# A nanobody against a Dyadobacter carboxypeptidase-like regulatory domain

Target, from a carboxypeptidase-like regulatory domain-containing protein: MHLLTIIHLQSCFLKQDRTTTVYGTITDQNGEPVDSILVTAQGSKHVKYEIFDEAFTDETGHYELVADVPRQAHSVNVVIPFSLNKNPKFGKHFKDYLVFKNEIRTLNCCNLDIGGKTRYDFQLIAK

Starting nanobody (VHH): QVQLVESGGGLVQAGGSLRLSCAASGRTSDIISMGWFRQAPGKERDIVAAINWKRDRTYYADSVKGRFTISRDNAKNTVYLQMNSLKPEDTAVYYCNALGLYDSNGQLYDSWGQGTQVTVSS

Predicted structure:
Amino acid sequence: MHLLTIIHLQSCFLKQDRTTTVYGTITDQNGEPVDSILVTAQGSKHVKYEIFDEAFTDETGHYELVADVPRQAHSVNVVIPFSLNKNPKFGKHFKDYLVFKNEIRTLNCCNLDIGGKTRYDFQLIAK
Amino acid sequence: QVQLVESGGGLVQAGGSLRLSCAASGRTSDIISMGWFRQAPGKERDIVAAINWKRDRTYYADSVKGRFTISRDNAKNTVYLQMNSLKPEDTAVYYCNALGLYDSNGQLYDSWGQGTQVTVSS
Repeated sequence: MHLLTIIHLQSCFLKQDRTTTVYGTITDQNGEPVDSILVTAQGSKHVKYEIFDEAFTDETGHYELVADVPRQAHSVNVVIPFSLNKNPKFGKHFKDYLVFKNEIRTLNCCNLDIGGKTRYDFQLIAK
Repeated sequence: QVQLVESGGGLVQAGGSLRLSCAASGRTSDIISMGWFRQAPGKERDIVAAINWKRDRTYYADSVKGRFTISRDNAKNTVYLQMNSLKPEDTAVYYCNALGLYDSNGQLYDSWGQGTQVTVSS
């Protein structure tokens, strides 16, 4: 009994999960969904950046990223890359965006809770 | 660093098929996903399809859904684009690249090969 109890407790300690999920919708200034926008989940480990997951938005403007965040990473952010070559639809047509965290407008973009699930929506601002 | 070589392009009649290959070499362990892009004459480069290197996730542009299939062989560090029911509008130079990858200096890796020409005649 005592030994089995100790084994169960050790198993609980080993189940810490750093899987981090971010999801949401990207729209234009008319509220219409914007497909084909690259979104990345990335973080810093001291002096280098690392991308943990990335995806393009679908026809409904929806995206979902599931990042396996390593122990060495201290932060994770969701980012829309400003790259004409890798994110061409964004680079061609848009210059900025408004950010909504859990449906509330925020100016503090865009940390994720490591091990949690966060909704970030973006409204793109045309050039 | 990372080297990407596209192949498999050619001339084909409308309705035909082609299979493109993209072989990656060098420091490939940090690749998260690969994309196929295309650039038609007088147009900017656009995303065609993308595949996650680890997860079962793909992306297709609306213009190719149902006709193109992206796949990967991780043992060979190779990504494929099966192109079926080809249309003249698919005529372009096709490029592959990693979507997100930082080099050792913390800069976004953004080096492109010469691509492979696909020409679809009507």

Numbering runs sequentially along each chain, not by an antibody scheme. The site spans the target's strand from Y49 to T57, including acidic D53 and E54 and aromatic F56, its neighboring strands, and a loop carrying N85 and K86. Every structure and outcome here is a computed prediction, not a laboratory measurement. Each round changes the parent, the best design so far.

## CDR2 and the central strand

Round 1. R57H may render the binder far less potent than the parent. Binder R57 forms a salt bridge with target D53, hydrogen-bonds to the E54 backbone and rests against A55. Histidine is shorter and mostly neutral, so it probably cannot do the same, and the variant has no reliable pose.

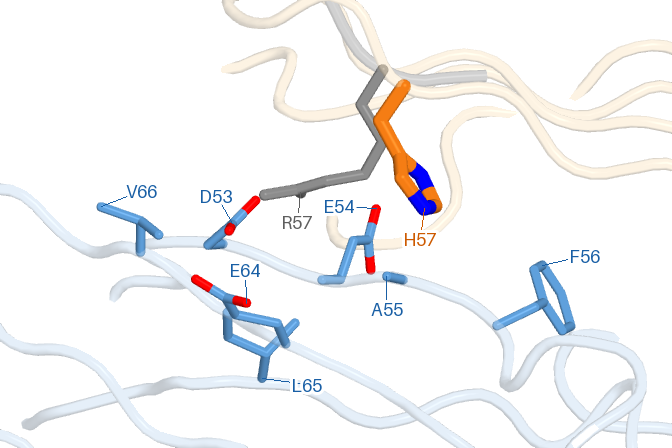
R57H near target D53, E54 and A55, with the old side chain gray, the new one orange and target residues blue. These views use one predicted model apiece and draw its polar contacts as dashes; the description keeps to bonds found in a majority of the models.

Round 2. For Y59F, also in CDR2, the predicted result is a gain over the parent. The hydrogen bond to target S36 goes with the hydroxyl, but the ring still lies against S36 and F56, suggesting that packing is what counts. Target K86 gains a hydrogen bond from binder N97 and loses contact with binder W112. Y59F enters the parent.

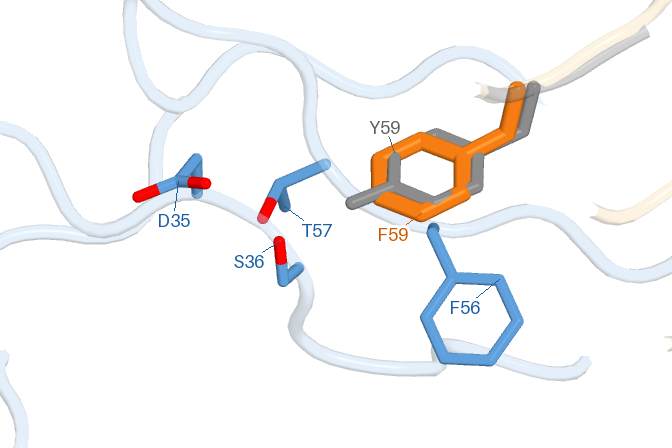
Y59F beside target S36 and F56.

## CDR3 and the K86 loop

Round 3. The computed effect of L99F on binding is strongly negative. Binder L99 sits against target L38 and F56, and with phenylalanine no dependable pose emerges. The rigid ring may be too large for this hydrophobic spot.

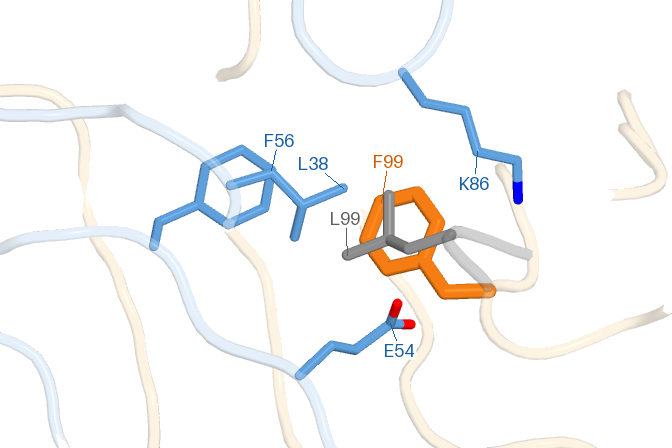
L99F among target L38, E54, F56 and K86.

Round 4. Predicted consequence of D110S: weakened binding. Binder D110 hydrogen-bonds to target N85, whereas the shorter serine only grazes K86. The salt bridge from binder R55 to target D53 also disappears. The parent keeps D110.

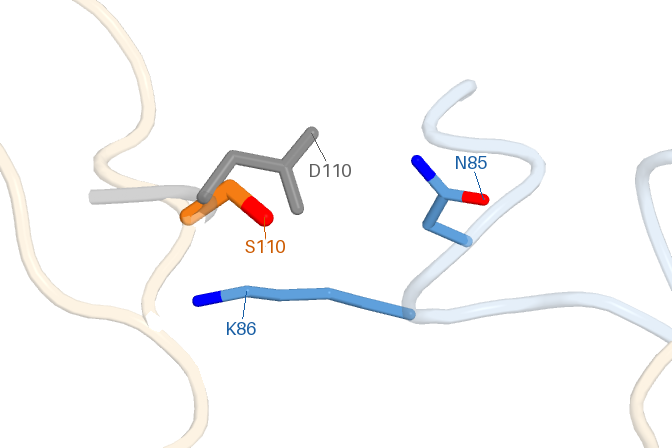
D110S near target N85 and K86.

Round 5. Where L108I is made, modelled affinity is essentially preserved. The leucine has no stable contact with the target, and isoleucine merely brushes target S83 and K86. The parent is unchanged.

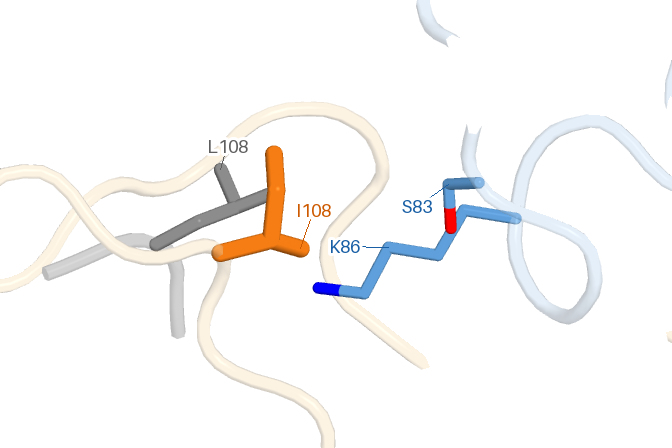
L108I near target S83 and K86.

## CDR2 and CDR3 across the site

Round 6. R57N is expected to leave the binder much less potent. Asparagine can hydrogen-bond, but lacks the reach and charge that arginine brings to target D53. No trustworthy pose is found.

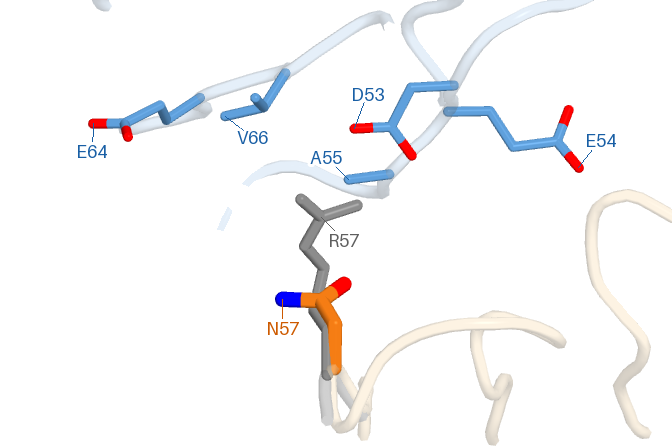
R57N laid onto the earlier design's pose, near target D53, E54 and A55.

Round 7. For A98L in CDR3, modelled binding comes out ahead of the parent. Position 98 hydrogen-bonds through its backbone to target K86 both before and after, so the benefit seems indirect, perhaps a repositioning of the loop. Binder L99 now also touches target E54, the binder's G100 backbone bonds to target K86, and binder L101 meets target S83, while N97 gives up its hydrogen bond. A98L is carried forward.

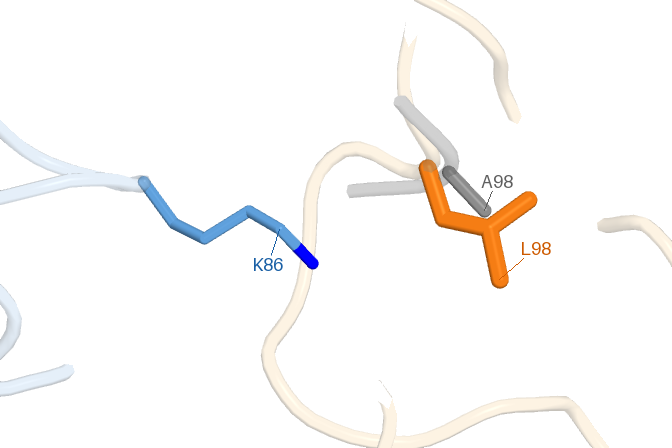
A98L beside target K86.

Round 8. The predicted effect of L108I on this new parent is neutral. Neither side chain holds a lasting contact with the target, which fits the indifference. L108 stays.

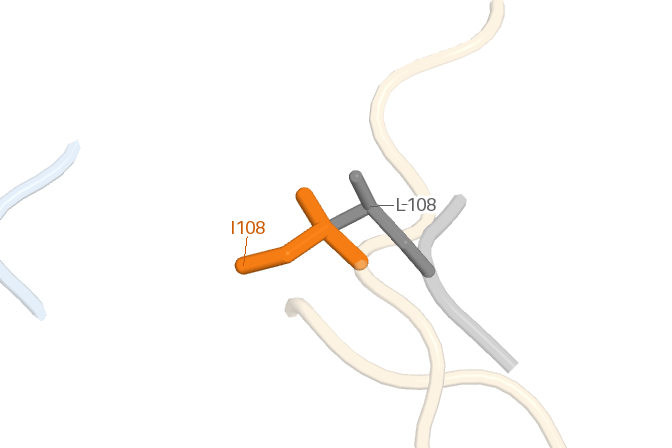
L108I, with no target residue close enough to draw.

Round 9. Computed consequence of R57S: greatly weakened binding. Serine keeps none of arginine's contacts with target D53, E54 and A55. Binder R55 also lets go of target V66, and binder S33 loses its backbone bond to target E54. A new bond from binder K54 to the target's F52 backbone does not compensate. All three replacements of R57 suggest that a long, positive side chain anchors CDR2.

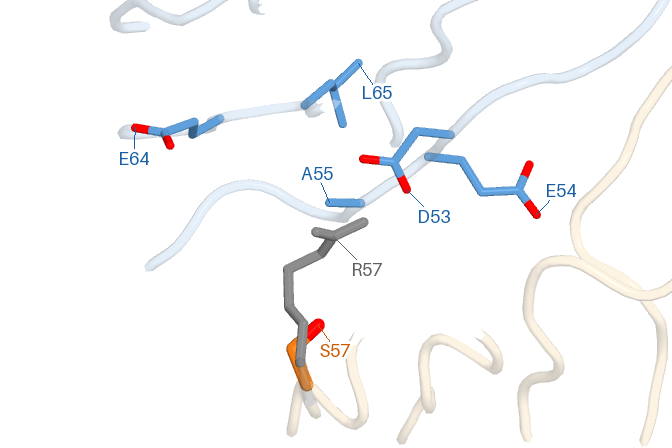
R57S near target D53, E54 and A55.

Round 10. Where L99Y+G106R is made in CDR3, predicted affinity falls steeply. In the parent, L99 contacts target L38, E54 and F56, while G106 skims target Y49. The variant has no reliable pose. A ring at 99 echoes round 3, but arginine in place of a flexible glycine could also be responsible.

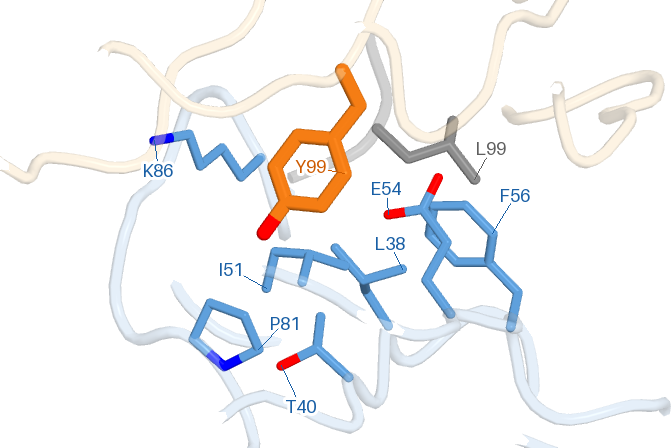
L99Y amid target L38, E54, F56 and K86.

Round 11. N52P+Y102W may make the binder far less potent. In CDR2, proline removes N52's hydrogen bond to target D53. In CDR3, tryptophan keeps Y102's contact with target I51 but trades Y49 for Q42. Binder R55 loses its salt bridge to target D68, and binder R57 its bonds to target D53 and E54. Proline may distort CDR2, though neither replacement is tested alone.

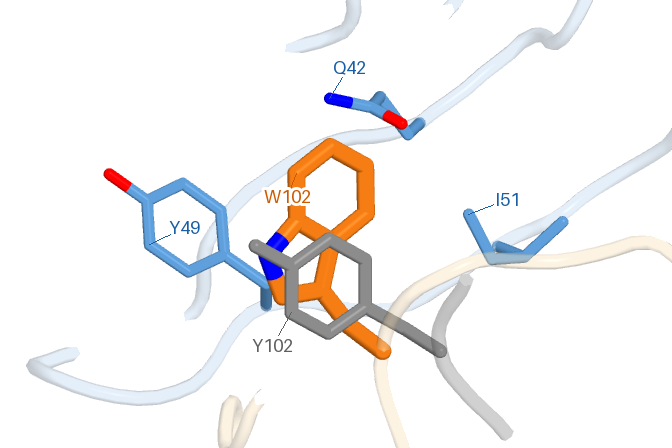
Y102W beside target Q42, Y49 and I51.

## Along CDR3

Round 12. For Y109H, the predicted result is a loss relative to the parent. Both residues hydrogen-bond through the backbone to target K86, so the contacts leave the loss unexplained. Y109 stays in the parent.

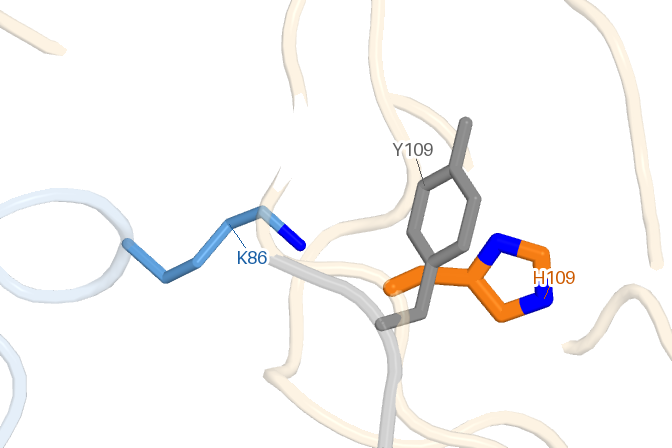
Y109H beside target K86.

Round 13. The modelled effect of S104F is about neutral. Neither serine nor phenylalanine engages the target steadily. Binder R57 gains a bond to the target's E64 backbone, while binder I32 parts from target I51. The replacement is not kept.

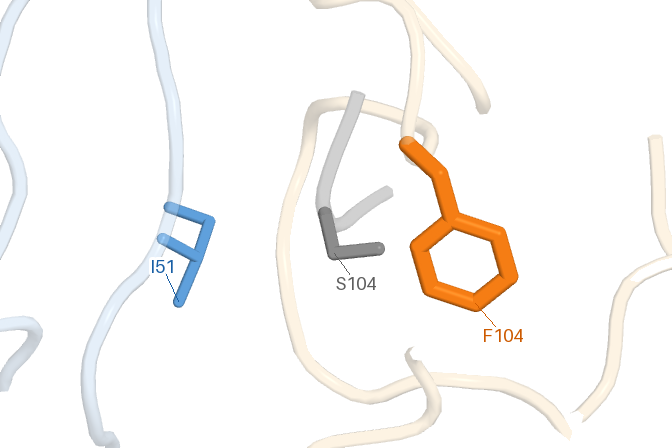
S104F with target I51 nearby.

Round 14. Expected consequence of L101Q+Y109E: strengthened binding. Binder L101 rests on target S83 and K86, whereas glutamine only skims target I51. Position 109 keeps its backbone bond to K86; glutamate's charge may suit that lysine, although no salt bridge appears. Binder Y102 gains packing and a hydrogen bond with target Q42, binder R57 bonds to the target's E64 backbone, and binder G100 loses its bond to K86. Neither replacement can be credited alone, and both enter the parent.

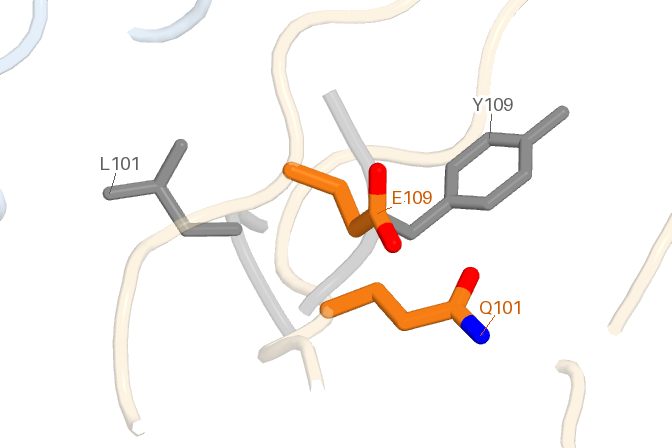
L101Q+Y109E, with the old binder laid onto the new pose and no target residue close enough to draw.

Round 15. Where L99N is made, computed affinity slips. Polar asparagine gives up leucine's packing on target L38 and F56 and only brushes E54 and K86. In the binder's CDR1, I32 loses target I51 and E54, S33 loses its backbone bond to E54, and R27 comes near the like-charged target K48. New contacts from binder F37 to target P88 and binder N97 to target K86 do not make up the difference.

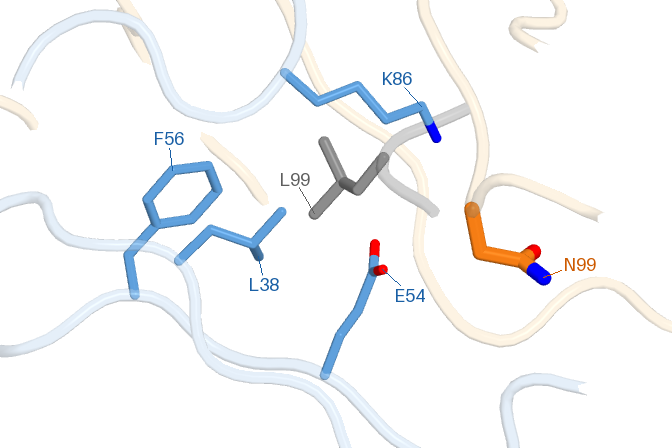
L99N among target L38, E54, F56 and K86.

Round 16. L99S is predicted to leave the binder less potent than the parent. Serine hydrogen-bonds to target E54 but leaves L38 and F56 without its packing. Binder F37 again reaches target P88, while binder I32 and S33 lose contacts with target E54 and binder L98 loses its bond to target K86. A polar bond seems a poor exchange for hydrophobic contact here.

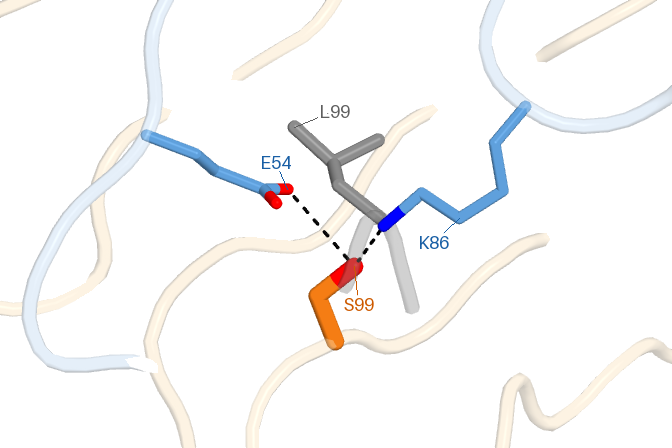
L99S near target E54 and K86, with the old binder laid onto the new pose.

## The whole interface

The best design comes from round 14 and carries Y59F+A98L+L101Q+Y109E. Its predicted binding is far better than the starting design's, and its interface is modelled with confidence.

Final nanobody: QVQLVESGGGLVQAGGSLRLSCAASGRTSDIISMGWFRQAPGKERDIVAAINWKRDRTFYADSVKGRFTISRDNAKNTVYLQMNSLKPEDTAVYYCNLLGQYDSNGQLEDSWGQGTQVTVSS

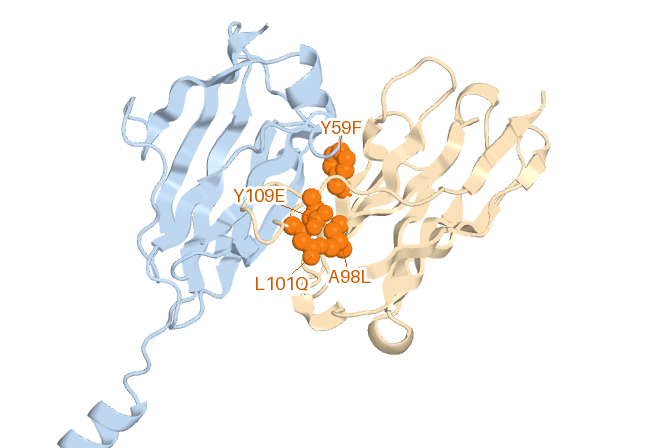
The final complex, target pale blue and binder pale orange, with side chains that differ from the start as orange spheres.

Against the target's acidic strand, the predictions favor arginine at binder position 57, paired with target D53. Binder N52 bonds to the same aspartate, and binder K54 and R55 pair with target D68. Around target F56, they favor hydrophobic packing, with phenylalanine at binder 59 and leucine at 99.

At the target's N85 and K86 loop, they favor aspartate at binder 110 and leucine at 98, whose backbone bonds to K86. Binder Q101 and E109 are supported only as a pair. Binder Y102 covers target Q42, Y49 and I51, while the replacements tried at 104 and 108 make little difference.

The predictions argue against shorter, uncharged residues at 57, aromatic or small polar residues at 99, histidine at 109, serine at 110, and the combination N52P+Y102W.